# Fitting a nanobody to an OmpA-like domain

How can one binder satisfy hydrophobic side chains, charged groups and exposed backbone at once? A site spanning helix and strand on a bacterial OmpA-like domain-containing protein poses this problem: covering nonpolar surface is favorable, but buried polar groups need new partners.

Target: MYVNFDTDQTTIRPESEPTVAEVVTLLRQHPQLRLGVEGHTDNTGSPAHNRQLSQGRAQAVVAKLTQAGIATERLRAAGFGSDKPLVANDTEPHKAQNRRVELVKL

Starting nanobody: QVQLQESGGGLVQAGGSLRLSCAASGTTSRFFYEGWYRQAPGKERELVAGIDSDGRTTYADSVKSRFTISRDNAKNTVYLQMNSLKPEDTAVYYCAAIQLEYRLNLYWGQGTQVTVSS

A model of the two together, with the target as the first chain:
């Protein structure tokens, strides 16, 4: 599952809003479920910038979920910068795929 | 690669019924959650109905008592039975599915058009 972002942005792209809404539904129906919210960047920019940016992306998704009423203790945000690419950073479409937030079971 | 394929949409008169199907392929794992969403022109996509791996169902208030979600695990297919259709039910209907072993993976179908004429 991926929530995607434009370069240098922590704003969730509009086409990801239905995905976020479905995650809210899932979390409401399964009150014991806890999720890690993992932010990622492409390989442009410094490692320090990318860590901060990826953390901000994860926090933006957490904010969307908590605004929908999901308890914050069910969510853990972490930023990984460009350290865990989904695909090679060799084309702009591939870089766009790397600019993402993933959700994992805790 | 997981793929979801909707079918069963079409044109129907108000008061009529349709049954949508969402067949999944490309996986042997069961889904943790499956659902139907709809999007009318100029509107946001909204939840219609959902069903989890335990069979628990959820419905939007606007479709309660008229729509029923069900699942056939042997066919890896989810159904939406839509009764007493109204013109406001006109939309593209999308199925969605979630796998949640470690990584949460969400899949969307391409959508099927439902048009309810008055």
């Amino acid at each position: 599952m991926y929530v995607n972002f434009d370069t240098d942005q922590t704003t969730i792209r509009p086409e990801s809003e239905p995905t976020v809404a479905e995650v809210v539904t899932l979390l409401r129906q399964h009150p014991q479920l806890r999720l890690g919210v993992e932010g990622h960047t492409d390989n442009t920019g410094s490692p320090a910038h990318n860590r901060q940016l990826s953390q901000g992306r994860a926090q933006a998704v957490v904010a969307k979920l908590t605004q929908a009423g999901i308890a914050t203790e069910r969510l853990r945000a972490a930023g990984f910068g460009s350290d865990k690419p989904l695909v090679a950073n060799d084309t702009e479409p591939h870089k766009a795929q790397n600019r993402r937030v993933e959700l994992v079971k805790l | 690669q997981v793929q979801l394929q909707e079918s069963g949409g079409g044109l129907v008169q108000a008061g009529g019924s349709l049954r949508l199907s969402c067949a999944a392929s490309g996986t042997t794992s069961r889904f943790f959650y499956e659902g139907w969403y709809r999007q009318a022109p100029g509107k946001e996509r909204e939840l219609v109905a959902g069903i989890d791996s335990d069979g628990r169902t959820t419905y939007a208030d606007s479709v309660k008592s008229r729509f029923t979600i069900s699942r056939d695990n042997a066919k890896n297919t989810v159904y939406l039975q839509m009764n007493s259709l109204k013109p406001e039910d006109t939309a593209v209907y999308y199925c969605a599915a979630i796998q949640l072993e470690y990584r949460l993976n969400l899949y969307w179908g391409q959508g099927t058009q439902v048009t309810v004429s008055s």

All structures and outcomes here are computed rather than measured, with each change judged by how a model rates the predicted interface. Each design modifies the template, meaning the best sequence so far. Numbering is sequential along each chain, and residues belong to the nanobody unless labelled as the target's.

## Design 1

What does Phe32Tyr + Asp52Ala do to the starting nanobody?

Result: It scores below the template, which stays. Phe32 originally rests against target Leu26 and His30, and Asp52 against that same histidine. The variant cannot be placed reliably, so contacts do not explain the decline.

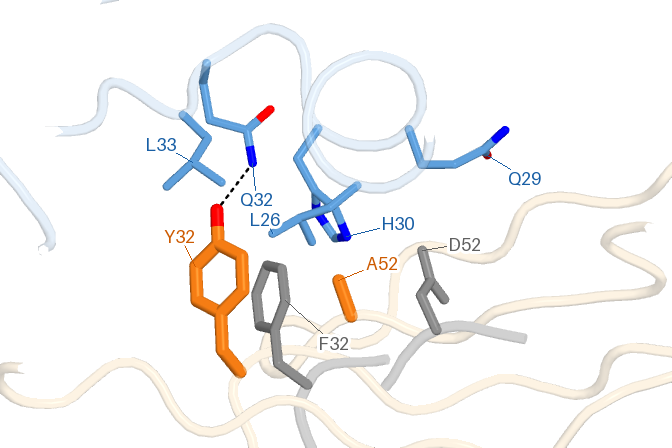
Phe32Tyr + Asp52Ala near target Leu26 and His30, with old side chains gray, new ones orange and target residues blue. Throughout, dashed lines are the polar contacts of just the one model drawn; the description keeps to bonds found in a majority of the models.

## Design 2

How does Ile98Leu + Arg103Trp fare?

Result: The pair is predicted to be very harmful and is dropped. In the template, Ile98 contacts target Glu22 and Leu26, while Arg103 forms a salt bridge with target Glu102. Tryptophan cannot supply that charge, but no dependable complex emerges, and either replacement could be responsible.

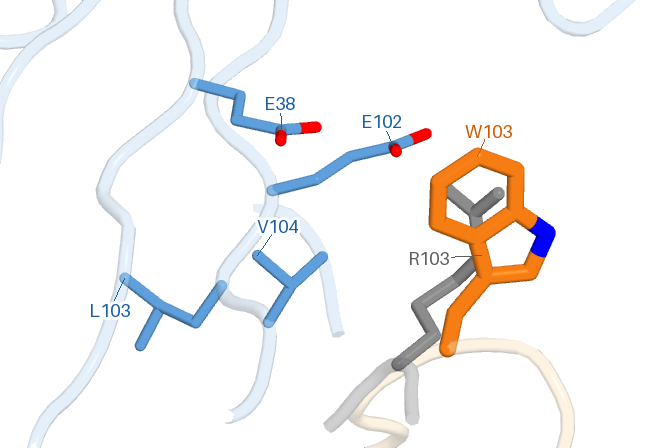
Arg103Trp laid onto the template's pose, near target Glu38, Glu102 and Val104.

## Design 3

What follows from Phe32Tyr + Tyr33Asn?

Result: This design scores above the template and replaces it. Tyr32 keeps the ring's contacts with target Leu26 and His30. Asn33 gives up packing against target Glu22 and Thr25, still touches target Leu26, and hydrogen-bonds to target Gln29 and His30. A small amide plausibly suits these polar partners, although its contribution is not isolated.

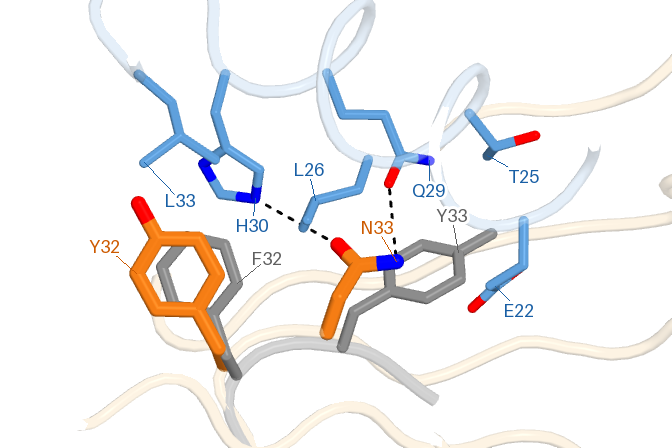
Phe32Tyr + Tyr33Asn beside target Leu26, Gln29 and His30.

## Design 4

Does Arg30Ser + Asp52Ala change the prediction?

Result: It is expected to help, and both replacements are kept. Position 30 has no steady target contact before or after. Asp52 lay against target His30, whereas Ala52 only grazes target Gln29 and His30, which does not explain the gain. Both replacements from Design 1 are now in the template, suggesting that context matters.

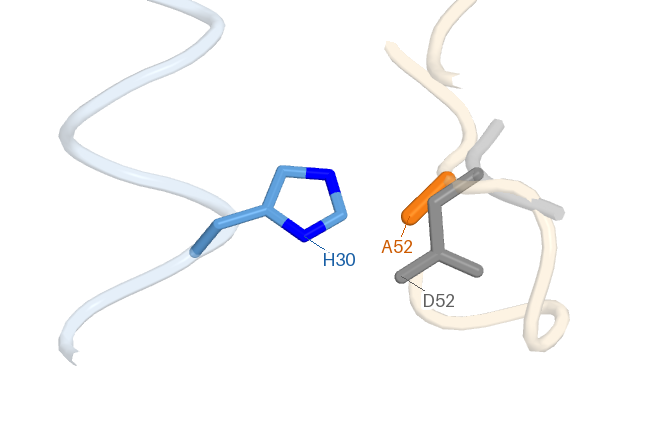
Asp52Ala beside target His30.

## Design 5

What is the effect of Ser53Asp alone?

Result: It is predicted to be harmless, scoring about level with the template, and is not adopted. Serine has no steady partner, and aspartate only brushes target His30, consistent with a peripheral position.

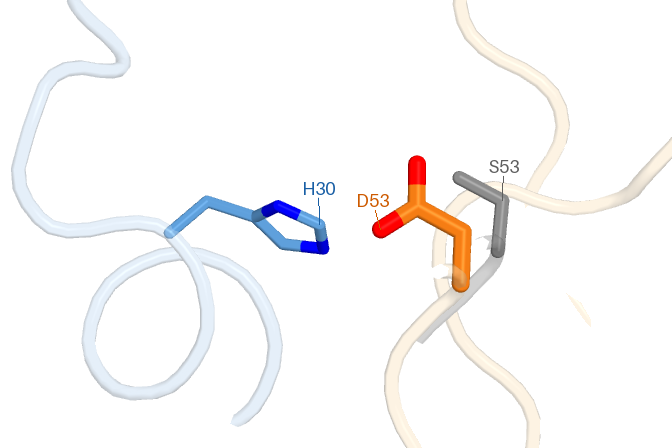
Ser53Asp beside target His30.

## Design 6

How does the CDR3 loop respond to Asn105Pro?

Result: The design scores far below the template and is discarded. Asn105 hydrogen-bonds to the backbone of target Met1, while the proline variant has no reliable placement. Proline removes that side-chain amide and restricts the backbone, so it may distort the loop where neighboring Leu104 pairs with the target.

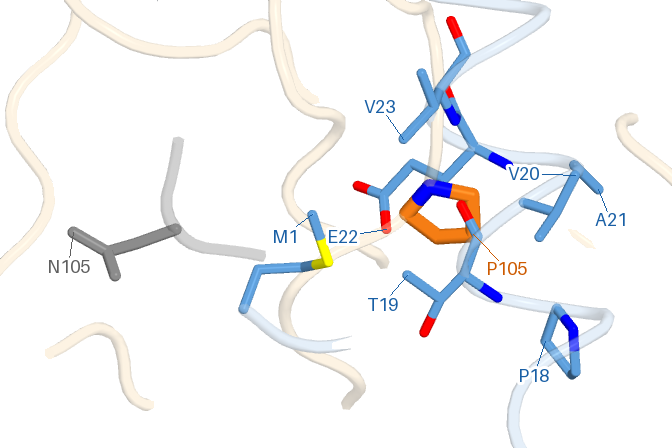
Asn105Pro laid onto the template's pose, near target Met1, Thr19 and Glu22.

## Design 7

What happens with Tyr32Asn + Leu106Met?

Result: The pair is expected to hurt greatly, so the template stands. Asn32 trades ring packing against target Leu26 and His30 for a backbone hydrogen bond to the histidine, and Asn33 loses its own bond to that residue. Met106 retains target Thr19 and Glu22 but loses target Met1. Although Leu100 gains contact with target Leu35, thinner packing at both replaced positions probably outweighs it.

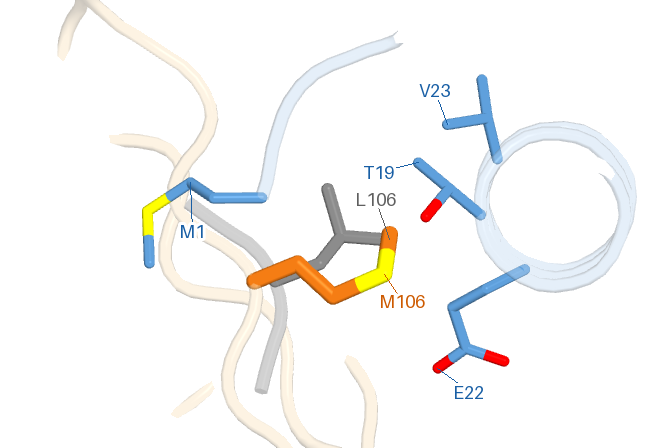
Leu106Met among target Met1, Thr19 and Glu22.

## Design 8

Where does Leu104Gln + Tyr107Lys land?

Result: It scores far below the template and is set aside. Leu104 sits among target Met1, Leu26 and Leu103, whereas Tyr107 hardly reaches target Glu22. A polar amide in that hydrophobic patch is the likelier cause, though the variant gives no trustworthy structure and lysine may contribute.

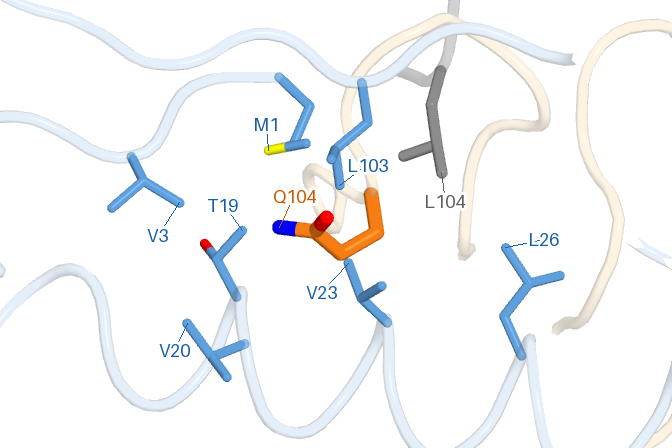
Leu104Gln laid onto the template's pose, near target Met1, Leu26 and Leu103.

## Design 9

What does Leu104Tyr do at the same position?

Result: It is predicted to be helpful and enters the template. Tyr104 preserves the backbone hydrogen bond with target Leu103 and the packing against target Leu26 and Leu103. It leaves target Met1 but reaches target Val23 and Glu22, hydrogen-bonding to the glutamate. Tyrosine seems to suit a hydrophobic patch with a polar rim. Elsewhere, Arg56 gains a hydrogen bond to target His30, Trp108 meets target Met1, and Ile98 loses target Leu26.

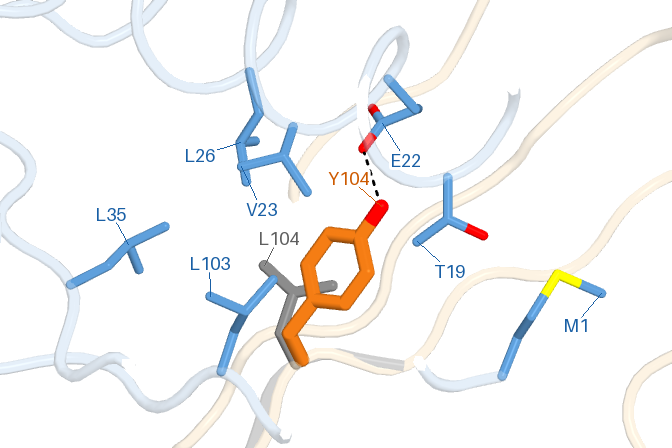
Leu104Tyr among target Glu22, Val23, Leu26 and Leu103.

## Design 10

How does Asn33Ser + Tyr102Phe compare?

Result: It scores below the template and is not kept. Ser33 holds the hydrogen bond to target Gln29 but loses target Leu26 and His30. Phe102 reproduces tyrosine's contacts with target Val104 and Lys105, making serine's shorter reach the more plausible cause. Packing also shifts elsewhere, with gains for Ile98 and Arg103 and losses for Tyr104 and Trp108.

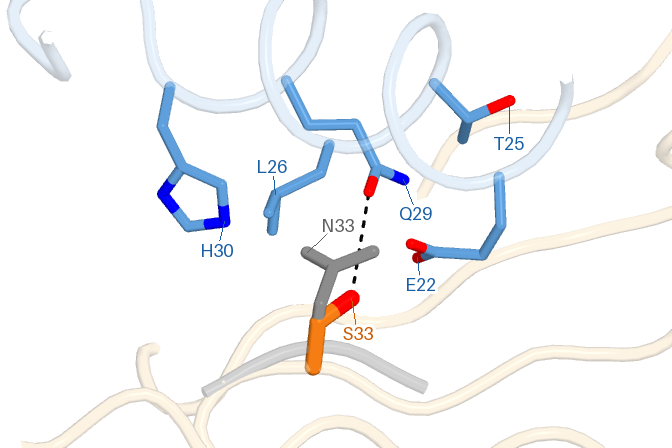
Asn33Ser beside target Leu26, Gln29 and His30.

## Design 11

What comes of Gly50Leu + Leu106Tyr?

Result: This pair is predicted to be very harmful and is rejected. Gly50 hydrogen-bonds through its backbone to target Gln29, and Leu106 nestles against target Met1, Thr19 and Glu22. Both replacements add bulk and might crowd the interface, but the modelled complex is too uncertain to show this.

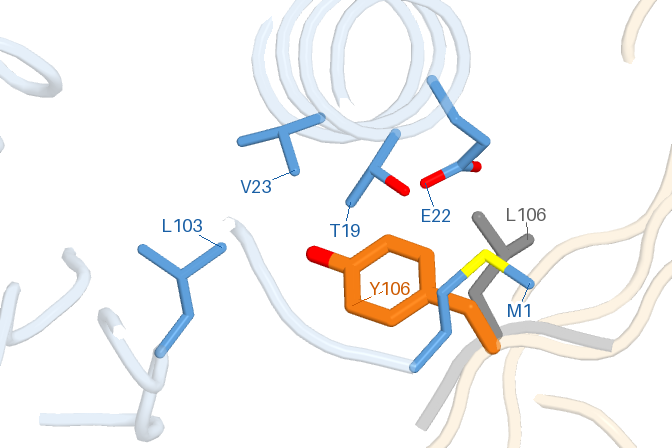
Leu106Tyr laid onto the template's pose, near target Met1, Thr19 and Glu22.

## Design 12

What difference does Asn33Gln make?

Result: It scores about the same as the template, so Asn33 stays. Glutamine likewise touches target Leu26 and hydrogen-bonds to target Gln29 and His30, suggesting that the amide matters more than its exact reach. Ile98 regains target Leu26, while Tyr104 loses packing against target Glu22.

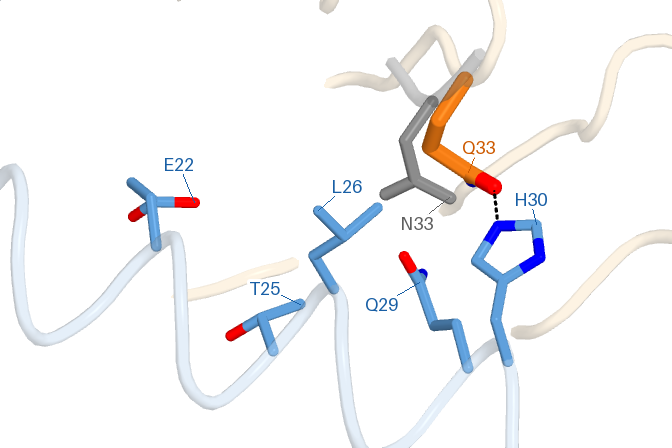
Asn33Gln beside target Leu26, Gln29 and His30.

## Design 13

What is predicted for Asn33Ala + Tyr104Trp?

Result: It is expected to hurt severely and goes no further. Alanine lacks the amide that engages target Gln29 and His30, and tryptophan is bulkier than tyrosine, with no hydroxyl to offer target Glu22. No credible placement emerges, and the two effects cannot be separated.

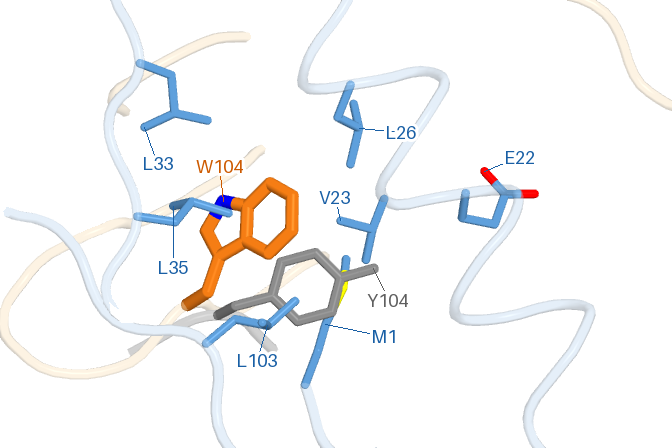
Tyr104Trp near target Glu22, Val23, Leu26 and Leu103.

## Design 14

How does Arg103Tyr + Leu106Ile perform?

Result: It scores far below the template, which is retained. Tyrosine cannot keep arginine's salt bridge to target Glu102, and isoleucine branches differently from the leucine that fits against target Met1, Thr19 and Glu22. Either could matter, as the variant's position on the target is unresolved.

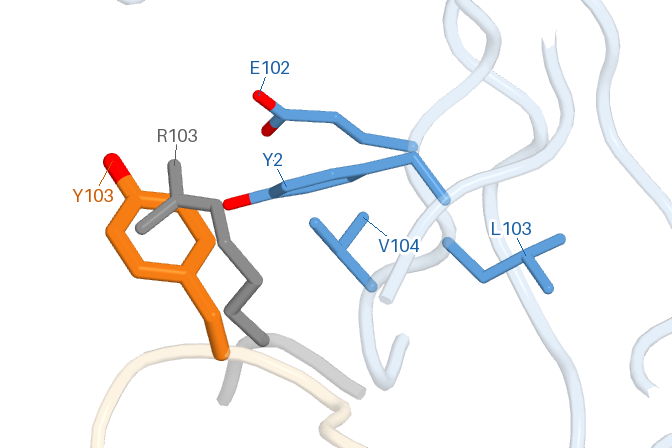
Arg103Tyr laid onto the template's pose, near target Glu102 and Val104.

## Design 15

What does Tyr32Gln + Thr57Tyr bring?

Result: The combination is predicted to be very harmful and is left behind. Glutamine removes the ring covering target Leu26 and His30, while tyrosine adds bulk where Thr57 just skims target Gln29. Losing the ring would echo Design 7, but there is no reliable structure to support that inference.

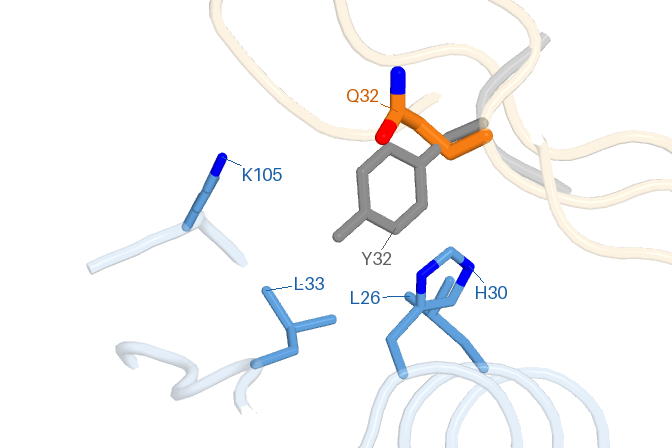
Tyr32Gln near target Leu26, His30 and Leu33.

## Design 16

How does Ser53Asp + Arg56Ser + Asn105His fare?

Result: It scores above the template and takes its place. Asp53 lightly touches target His30. Ser56 keeps its backbone hydrogen bond to target Gln29 but lacks arginine's further bonds to target Gln29 and His30. By now Asn105 has no steady contact, and neither does His105. These contacts do not explain the gain.

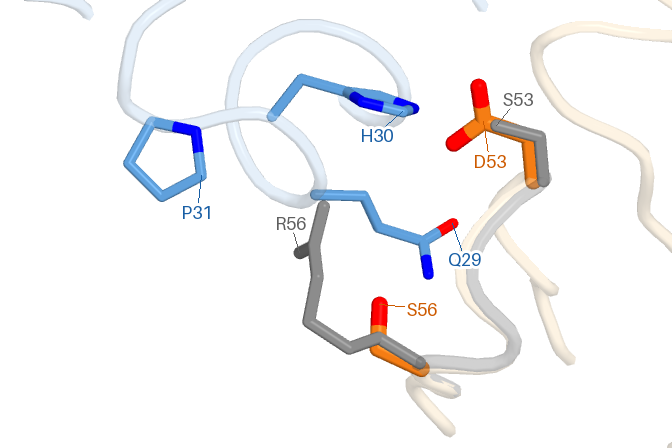
Ser53Asp + Arg56Ser near target Gln29, His30 and Pro31.

## What this target wants

Design 16 is the best overall, scoring far above the start with a confidently predicted interface. It carries Arg30Ser + Phe32Tyr + Tyr33Asn + Asp52Ala + Ser53Asp + Arg56Ser + Leu104Tyr + Asn105His.

Final nanobody: QVQLQESGGGLVQAGGSLRLSCAASGTTSSFYNEGWYRQAPGKERELVAGIADDGSTTYADSVKSRFTISRDNAKNTVYLQMNSLKPEDTAVYYCAAIQLEYRYHLYWGQGTQVTVSS

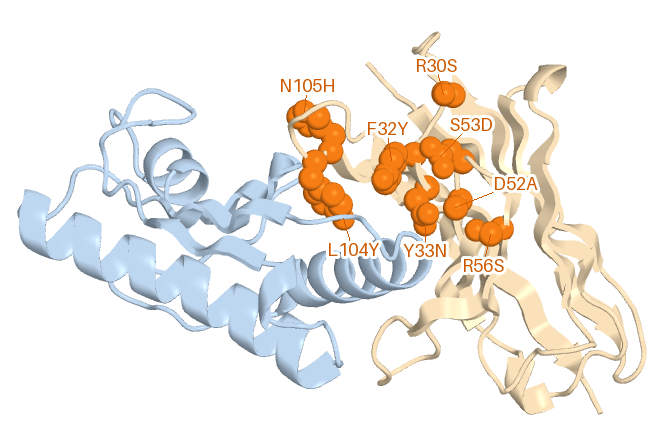
The final complex, with the target pale blue, the nanobody pale orange and side chains that differ from the start as orange spheres.

The predictions favor an aromatic ring at position 32 over target Leu26 and His30, and an amide at 33 for target Gln29 and His30. At 104 they favor tyrosine, the only replacement to help on its own, which combines hydrophobic packing with a hydrogen bond to target Glu22.

Around these, the favored design pairs the backbones of Tyr102 and Tyr104 with target Lys105 and Leu103, sets positive Arg103 against target Glu38 and Glu102, and keeps Leu106 beside target Met1 and Thr19. Ile98, Leu100 and framework residues such as Tyr37 and Trp108 extend the packing.

The predictions argue against proline at 105. Less certainly, because these replacements came in pairs, they also disfavor losing the ring at 32, serine or alanine at 33, aromatics at 103, glutamine or tryptophan at 104, and exchanging leucine at 106.